Refining a nanobody against a Microvirga DUF6455 protein

The target is a DUF6455 family protein from an unclassified Microvirga.

Target sequence: MGSGSPKEPTLRARSWPRSRWVERQASLFGRMMERVGAQPGATARERFEGGFAAACRRCLACPNATDCGRWLEGGGAGEPPSFCANAAFLNRVRASGTA

Starting nanobody, numbered sequentially along the chain: DVQLQASGGGSVQAGGSLRLSCVASQNISRFMFMGWYRQVPGSQRERVALIWDGRIEYAGSVEGRFTISRDNAKNSIYLQMNNLKPEDSAVYYCRAFGWRDYWGQGTQVTVSS

Backbone model:
């Protein structure tokens, strides 16, 4: 038997397939952005371009996905919840406006 | 908005190769998550390959045979499919997602024994 260790897909080993986790976390991020009114237009998207990548990375590593899901299911809206690692980023995007 | 156009499908005998292309109408560098999915009629669409933040994951059934790649200069992602098997027959869809979610229209791949 090969290495005896589990297969080693160097960037994707987890108890769930990593891409399924990625899809779930991307959905939570998109839903959070919508609920807090952080839906930037094209100009604002370009201004925060590097920030969106960092925000996605925070959601991929988020320890609060359960709290996030509960907040969203409970009808959360407006100001981002304090547990969210992206709260500061989302506040900057929503304050810069949309248009 | 963003439109994704998938192409490169066709009919091939088992053991053959195909290369799928997906061209976006706008700059794809804005999407952190991109991938290829496939669907056989009557089944759920399944993930085939996903690329994000310099990382790649394949479905176990295609690992070692398929290679996803991304070329931001050509606004394209690709799926190189080698050593094709009849069970790879499906409609293949490309996807670009993150803060928004876009799907291509699909391209048919048919592998005969």
């Amino acid at each position: 038997m090969g290495s005896g260790s589990p297969k080693e897909p160097t960037l994707r080993a987890r108890s769930w397939p990593r891409s399924r986790w990625v899809e779930r976390q991307a959905s939570l991020f998109g839903r959070m952005m919508e609920r807090v009114g952080a839906q930037p237009g094209a100009t604002a998207r370009e201004r925060f371009e590097g920030g969106f990548a960092a925000a996605c990375r925070r959601c991929l590593a988020c320890p609060n996905a359960t709290d996030c899901g509960r907040w969203l299911e409970g009808g959360g809206a407006g100001e981002p919840p304090s547990f969210c690692a992206n709260a500061a980023f989302l506040n900057r995007v929503r304050a810069s406006g949309t248009a | 908005d963003v439109q994704l156009q998938a192409s490169g499908g066709g009919s091939v005998q088992a053991g053959g190769s195909l290369r799928l292309s997906c061209v976006a109408s706008q700059n794809i560098s804005r999407f952190m998550f991109m991938g290829w999915y496939r669907q056989v009629p009557g089944s759920q669409r399944e993930r085939v390959a996903l690329i994000w933040d310099g990382r790649i994951e394949y479905a176990g059934s295609v690992e070692g045979r398929f290679t996803i790649s991304r070329d931001n200069a050509k606004n394209s992602i690709y799926l190189q499919m080698n050593n094709l098997k009849p069970e790879d027959s499906a409609v293949y869809y490309c996807r670009a997602f993150g803060w928004r979610d876009y799907w291509g229209q699909g391209t048919q791949v048919t592998v005969s024994s």

All structures and binding effects described here are computed predictions, not experimental results.

The first mutant, S29R+D53Y, ranks worse than the starting nanobody, which remains the template, the best design so far. In CDR1, S29 only grazes target E49, while R29 makes a backbone hydrogen bond to target R45. In CDR2, Y53 hydrogen-bonds to target R45 and rests against target A53 and C56, but gives up the salt bridge from D53 to target R57. The new contacts may not repay the lost charge pair.

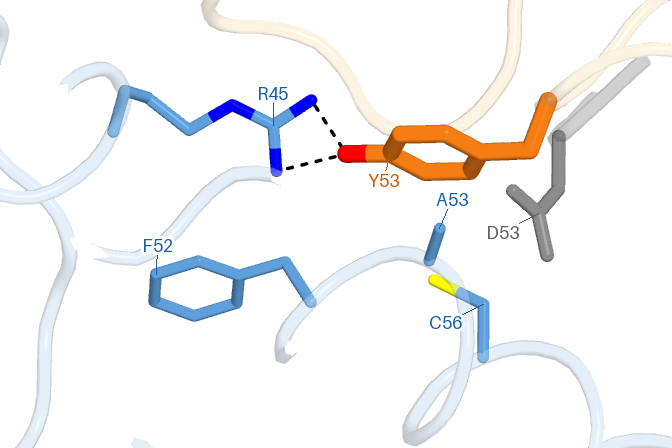
D53Y near target R45, A53 and C56, with the old binder laid onto the new pose (old side chain gray, new one orange, target residues blue). Each close-up shows one of several predicted models, with close polar atoms joined by dashes; only those that persist from model to model count as bonds in the text.

With D53Y+R55F+E57Q, all in CDR2, predicted binding is far weaker. Replacing R55 removes a positive charge near target R18, which might be expected to help. However, the mutant also loses the acids at 53 and 57 that face target R57 and R18. It has no reliable pose, so blaming the lost acids is only an inference.

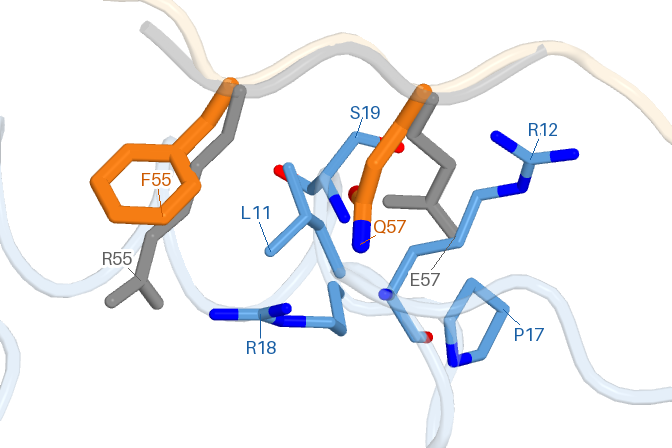
E57Q and R55F near target P17, R18 and S19, with the mutant laid onto the template's pose.

R30H+R95D+W99Y is strongly disfavored by the calculation. In the template, R30 and R95 form salt bridges with target E46 and E23, respectively, and W99 in CDR3 lies against target M33, P40 and R45. No dependable complex emerges for the mutant. Placing an acid opposite target E23 is a plausible cause, though the three substitutions cannot be separated.

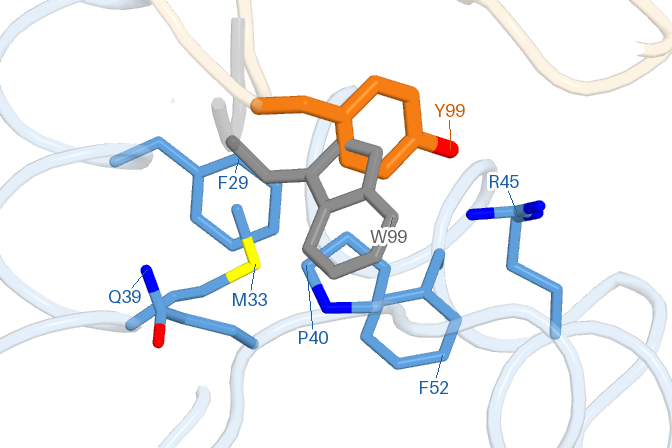
W99Y beside target M33, P40 and R45.

M32E+R95H ranks far worse. It puts a charge in CDR1 where methionine contacts target A53, C56 and R57, and replaces the partner of target E23 with a shorter, mostly neutral histidine. Either change could be costly, but the pose is too uncertain to say which matters.

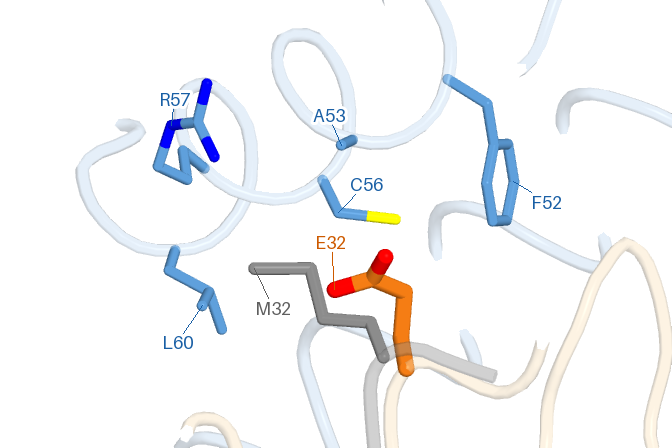
M32E near target A53, C56 and R57.

E57L+W99F is predicted to improve binding and becomes the template. L57 stays against target R18 and S19 without the glutamate's hydrogen bond. The smaller ring of F99 keeps target M33 and P40 and trades target R45 for E34. As the pose shifts, binder W52 reaches target L60 and binder R100 forms a salt bridge with target E34, so the gain may arise partly away from the substituted positions.

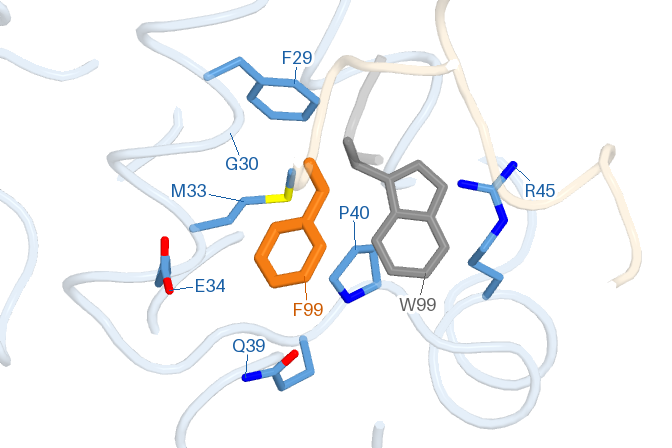
W99F among target M33, E34, P40 and R45.

L50Q+F97I ranks worse than this new template. Q50 in CDR2 gains a hydrogen bond to target E23 but loses the leucine's contact with target V22. In CDR3, I97 keeps target A26 and loses target E23. The nanobody also moves, drawing its F33 away from target C56 and L60. An added hydrogen bond apparently does not offset the lost nonpolar packing.

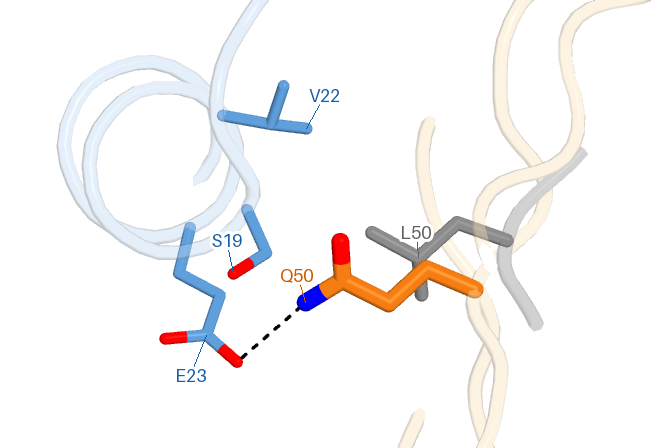
L50Q beside target S19, V22 and E23.

For R95Y+F99Y, predicted binding is much weaker. Tyrosine at 95 cannot reproduce the salt bridge to target E23, and at 99 it adds a hydroxyl to a ring lying against target M33 and P40. The mutant cannot be placed with confidence, so both explanations are tentative.

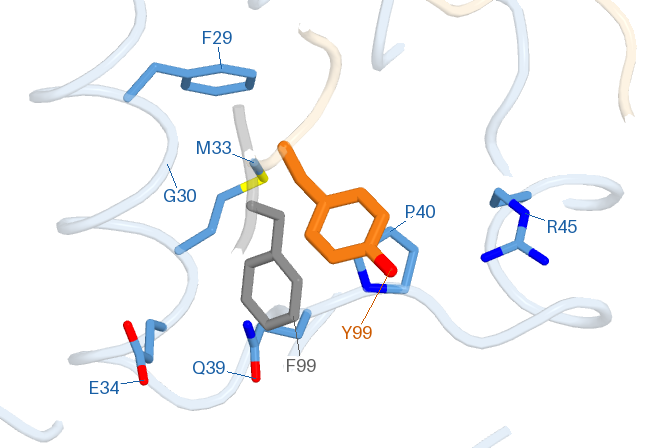
F99Y near target M33, E34 and P40.

The calculation favors R30L+D53E, and both substitutions carry forward. R30, which in this template contacts target R45, gives way to a leucine against target P40. The longer acid at 53 moves its salt bridge from target R57 to R45 and touches target A53. Removing a positive charge near target R45 while supplying a negative one probably suits this patch.

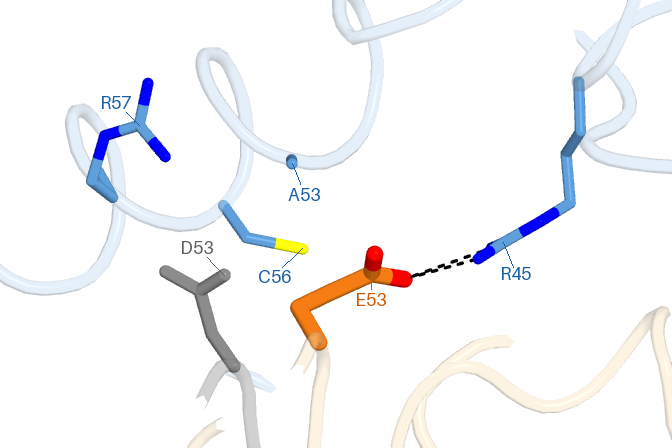
D53E with target R45, A53 and R57.

E53K+G98L is predicted to impair binding severely. K53 loses the salt bridge and puts a positive charge near target R57. In CDR3, G98 makes a backbone-to-backbone hydrogen bond with target G30, whereas L98 merely brushes target F29, R45 and C56 in a shifted pose. Charge repulsion and the loss of a close backbone approach may both contribute.

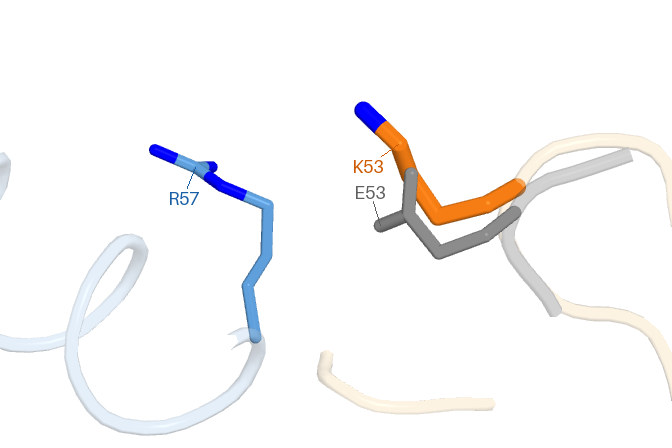
E53K near target R57, with the old binder laid onto the new pose.

F33L+L57D+F97Q ranks better and is the next template. L33 in CDR1 keeps target V22 and exchanges target A26 and C56 for E23. D57 hydrogen-bonds to target S19, and Q97 stays against target A26. The pose shifts, pairing binder D1 with target R45 and letting binder N27 hydrogen-bond to target E49. Removing two bulky rings may allow the nanobody to settle differently, although their effect cannot be separated from that of D57.

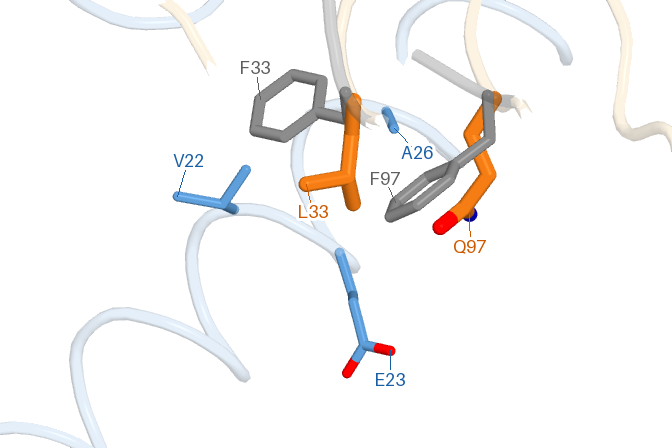
F33L and F97Q by target V22, E23 and A26, with the old binder laid onto the new pose.

L30K+D57M ranks far below that template. L30 now lies against target R45, E49 and F52, of which lysine keeps only E49. M57 touches target R18 and S19 but lacks the aspartate's hydrogen bond. The pose moves, and the hydrogen bonds from binder N27 and G98 disappear too, suggesting that the cost spreads across the interface.

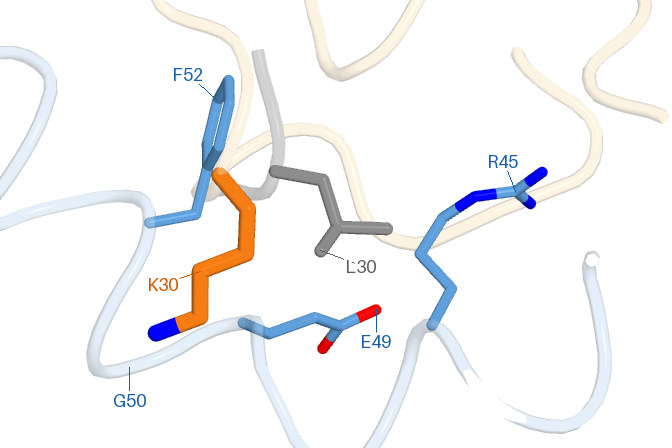
L30K near target R45, E49 and F52.

G98I+F99L makes predicted binding far weaker. I98 reaches target F52 but forfeits the backbone bond to target G30. In the template, F99 fits among target M33, P40, R45 and F52 and makes a backbone hydrogen bond to target Q39, while L99 only rests against target M33 and Q39. Hydrophobicity alone seems a poor substitute for the shape of glycine followed by a flat ring.

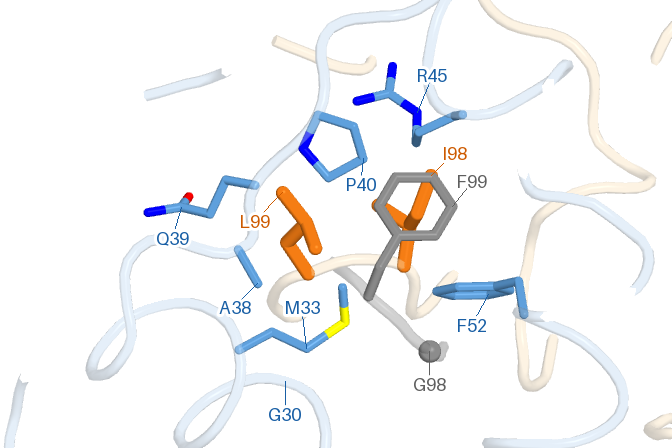
F99L and G98I among target G30, M33, Q39, P40 and F52.

The calculation strongly disfavors E53P+G98T. The template's E53 now lies against target R57, and proline removes its charge while constraining the CDR2 backbone. Threonine adds a branched side chain where glycine approaches target G30. Either could disturb the fit, but there is no trustworthy pose to inspect.

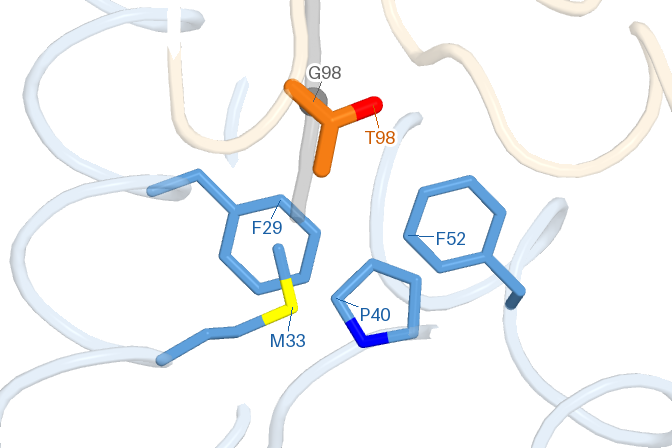
G98T near target F29, M33, P40 and F52.

N27D+G98E ranks far worse. Neither new acid keeps a stable contact with the target, so the hydrogen bonds to target E49 and G30 are lost, as is the salt bridge from binder D1 to target R45. Aspartate resembles asparagine in shape, but it lacks the amide donor and is likely repelled by target E49.

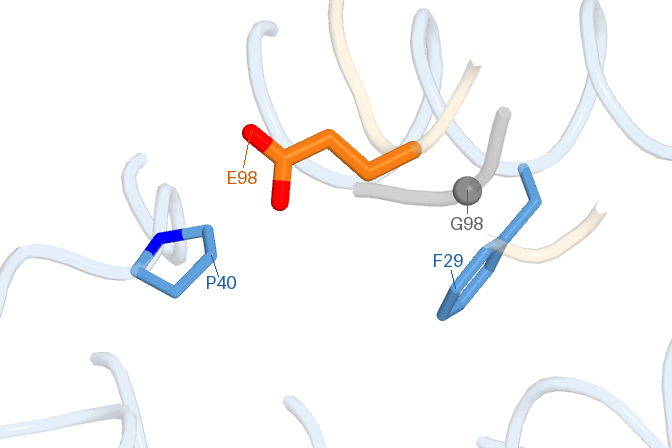
G98E near target F29 and P40.

With L30I+F31I in CDR1, predicted binding is much weaker. I30 keeps target R45 and F52 but contacts target P40 in place of E49. F31 only skims target C56, and I31 has no lasting contact. Elsewhere, binder D1 and N27 lose their polar partners. These modest-looking substitutions may reshape the loop, since isoleucine branches close to the backbone.

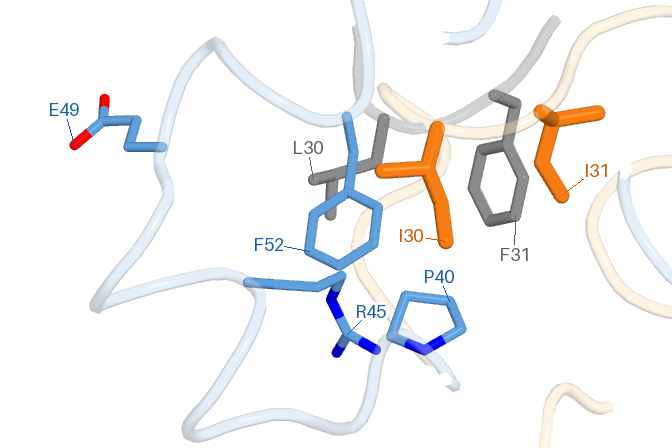
L30I and F31I with target P40, R45, E49 and F52.

M32F+W52V is predicted to impair binding greatly. The template's M32 reaches target Q25, A26, F29, C56, C59 and L60, and of these phenylalanine retains only A26, F29 and C56. V52 in CDR2 still touches target V22 and L60, though it is much smaller than tryptophan. The pose shifts and binder N27 leaves target E49. A flexible methionine may fit between these helices better than a rigid ring, and the lost bulk at 52 may matter too.

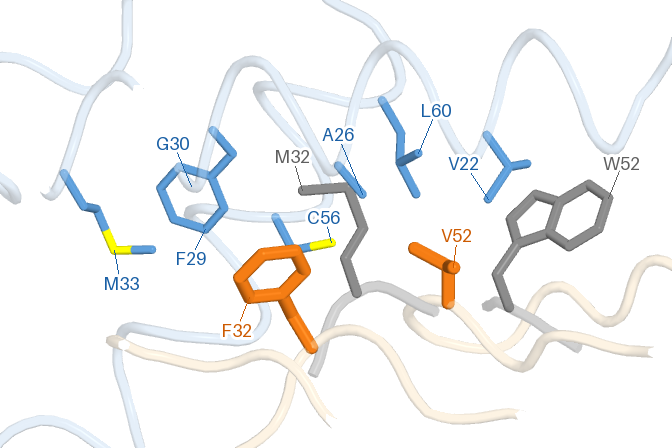
M32F and W52V among target V22, A26, F29, C56 and L60.

E53I+R95V is heavily disfavored by the calculation. Nonpolar side chains replace both the acid beside target R57 and the arginine paired with target E23. As with the earlier mutants lacking R95, no reliable pose results. That pattern points to the salt bridge as an anchor, although R95 has not been changed alone.

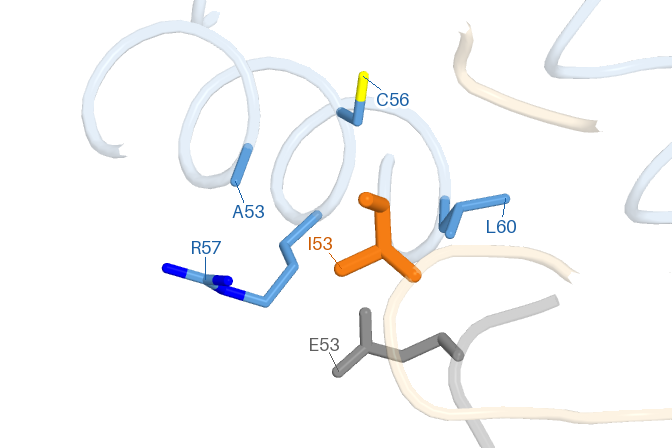
E53I near target A53, C56, R57 and L60.

L33V+W52H+Q97T ranks much worse. V33 keeps target V22 and trades target E23 for A26, while T97 touches target A26 as glutamine does. H52 keeps target V22 but no longer reaches target L60, and in the shifted pose binder D57 loses its hydrogen bond to target S19. The large tryptophan may help hold CDR2 in place.

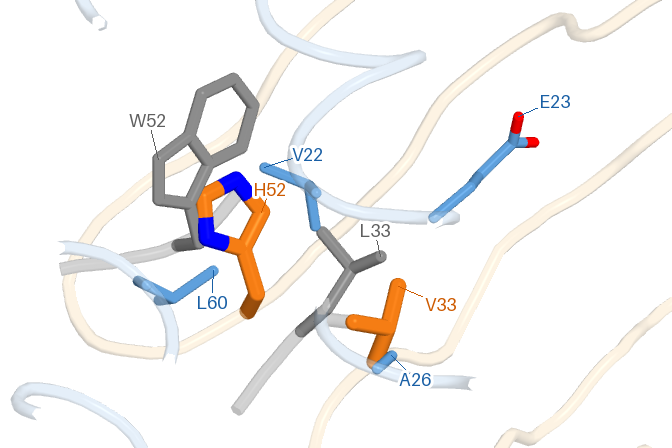
W52H and L33V by target V22, E23, A26 and L60.

For L33A+E53D, predicted binding is stronger, and both substitutions are kept. A33 gives up the leucine's packing against target V22 and E23, retaining only a light touch on the valine, while D53 stays against target R57. Framework residues Y37 and R47 of the binder now press against target E23, and R47 adds a salt bridge to it. Binder R55 also ceases to sit near the like charge of target R18. The small alanine may make room for these framework contacts, though it is not tested alone.

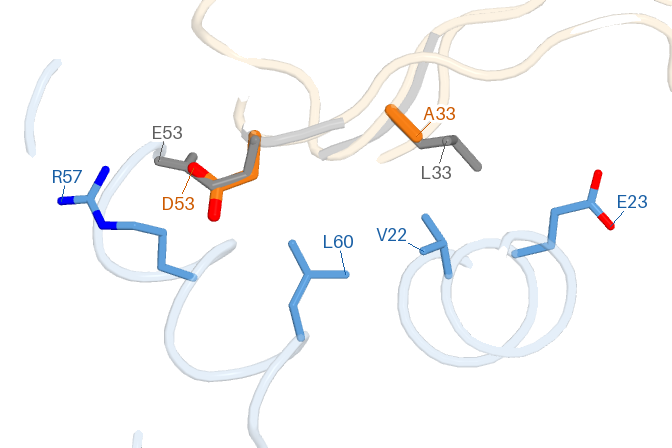
E53D and L33A with target V22, E23, R57 and L60.

This mutant is the best design overall. It ranks far better than the starting nanobody, and its interface is predicted with confidence. It carries R30L+F33A+E57D+F97Q+W99F, with position 53 back at its original aspartate.

Final sequence: DVQLQASGGGSVQAGGSLRLSCVASQNISLFMAMGWYRQVPGSQRERVALIWDGRIDYAGSVEGRFTISRDNAKNSIYLQMNNLKPEDSAVYYCRAQGFRDYWGQGTQVTVSS

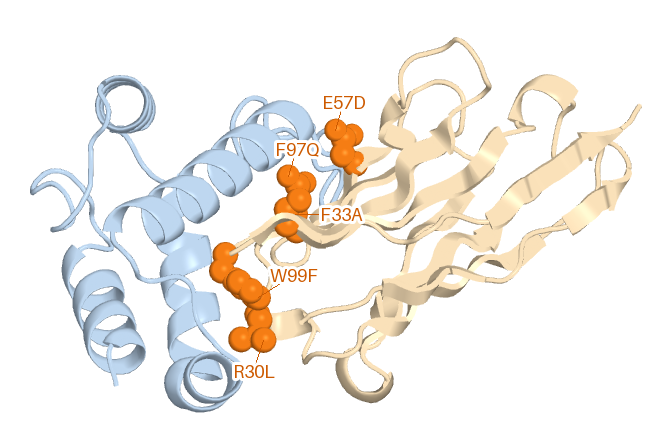
The whole final complex, with the target pale blue, the binder pale orange and the side chains that differ from the start as orange spheres.

Against this target, the predictions favor a nonpolar center surrounded by matched polar groups. In the center, they favor a flexible methionine at binder position 32, between the helices bearing target F29 and C56, and a tryptophan at 52 across target V22 and L60. They also favor leucine at 30 against target F52, phenylalanine at 99 against target M33 and P40, and glycine at 98, where the backbone meets target G30.

Around that center, the favored design serves target E23 with binder R95, supported by Y37 and R47. It has an acid at 53 near target R57, an amide at 27 for target E49, and binder D1 paired with target R45. Position 57 appears more tolerant, since leucine and aspartate each occur in an improved mutant, with aspartate offering a hydrogen bond to target S19. Positions 33 and 97 need no aromatic ring, and the best-ranked design has alanine and glutamine there.

The predictions disfavor mutants that replace binder R95, add a side chain at 98, remove the acid at 53, shrink W52, or put a charge or ring at 32. Because every mutant combines substitutions, these preferences are inferences from recurring patterns, and they are best supported at positions 53, 95 and 98.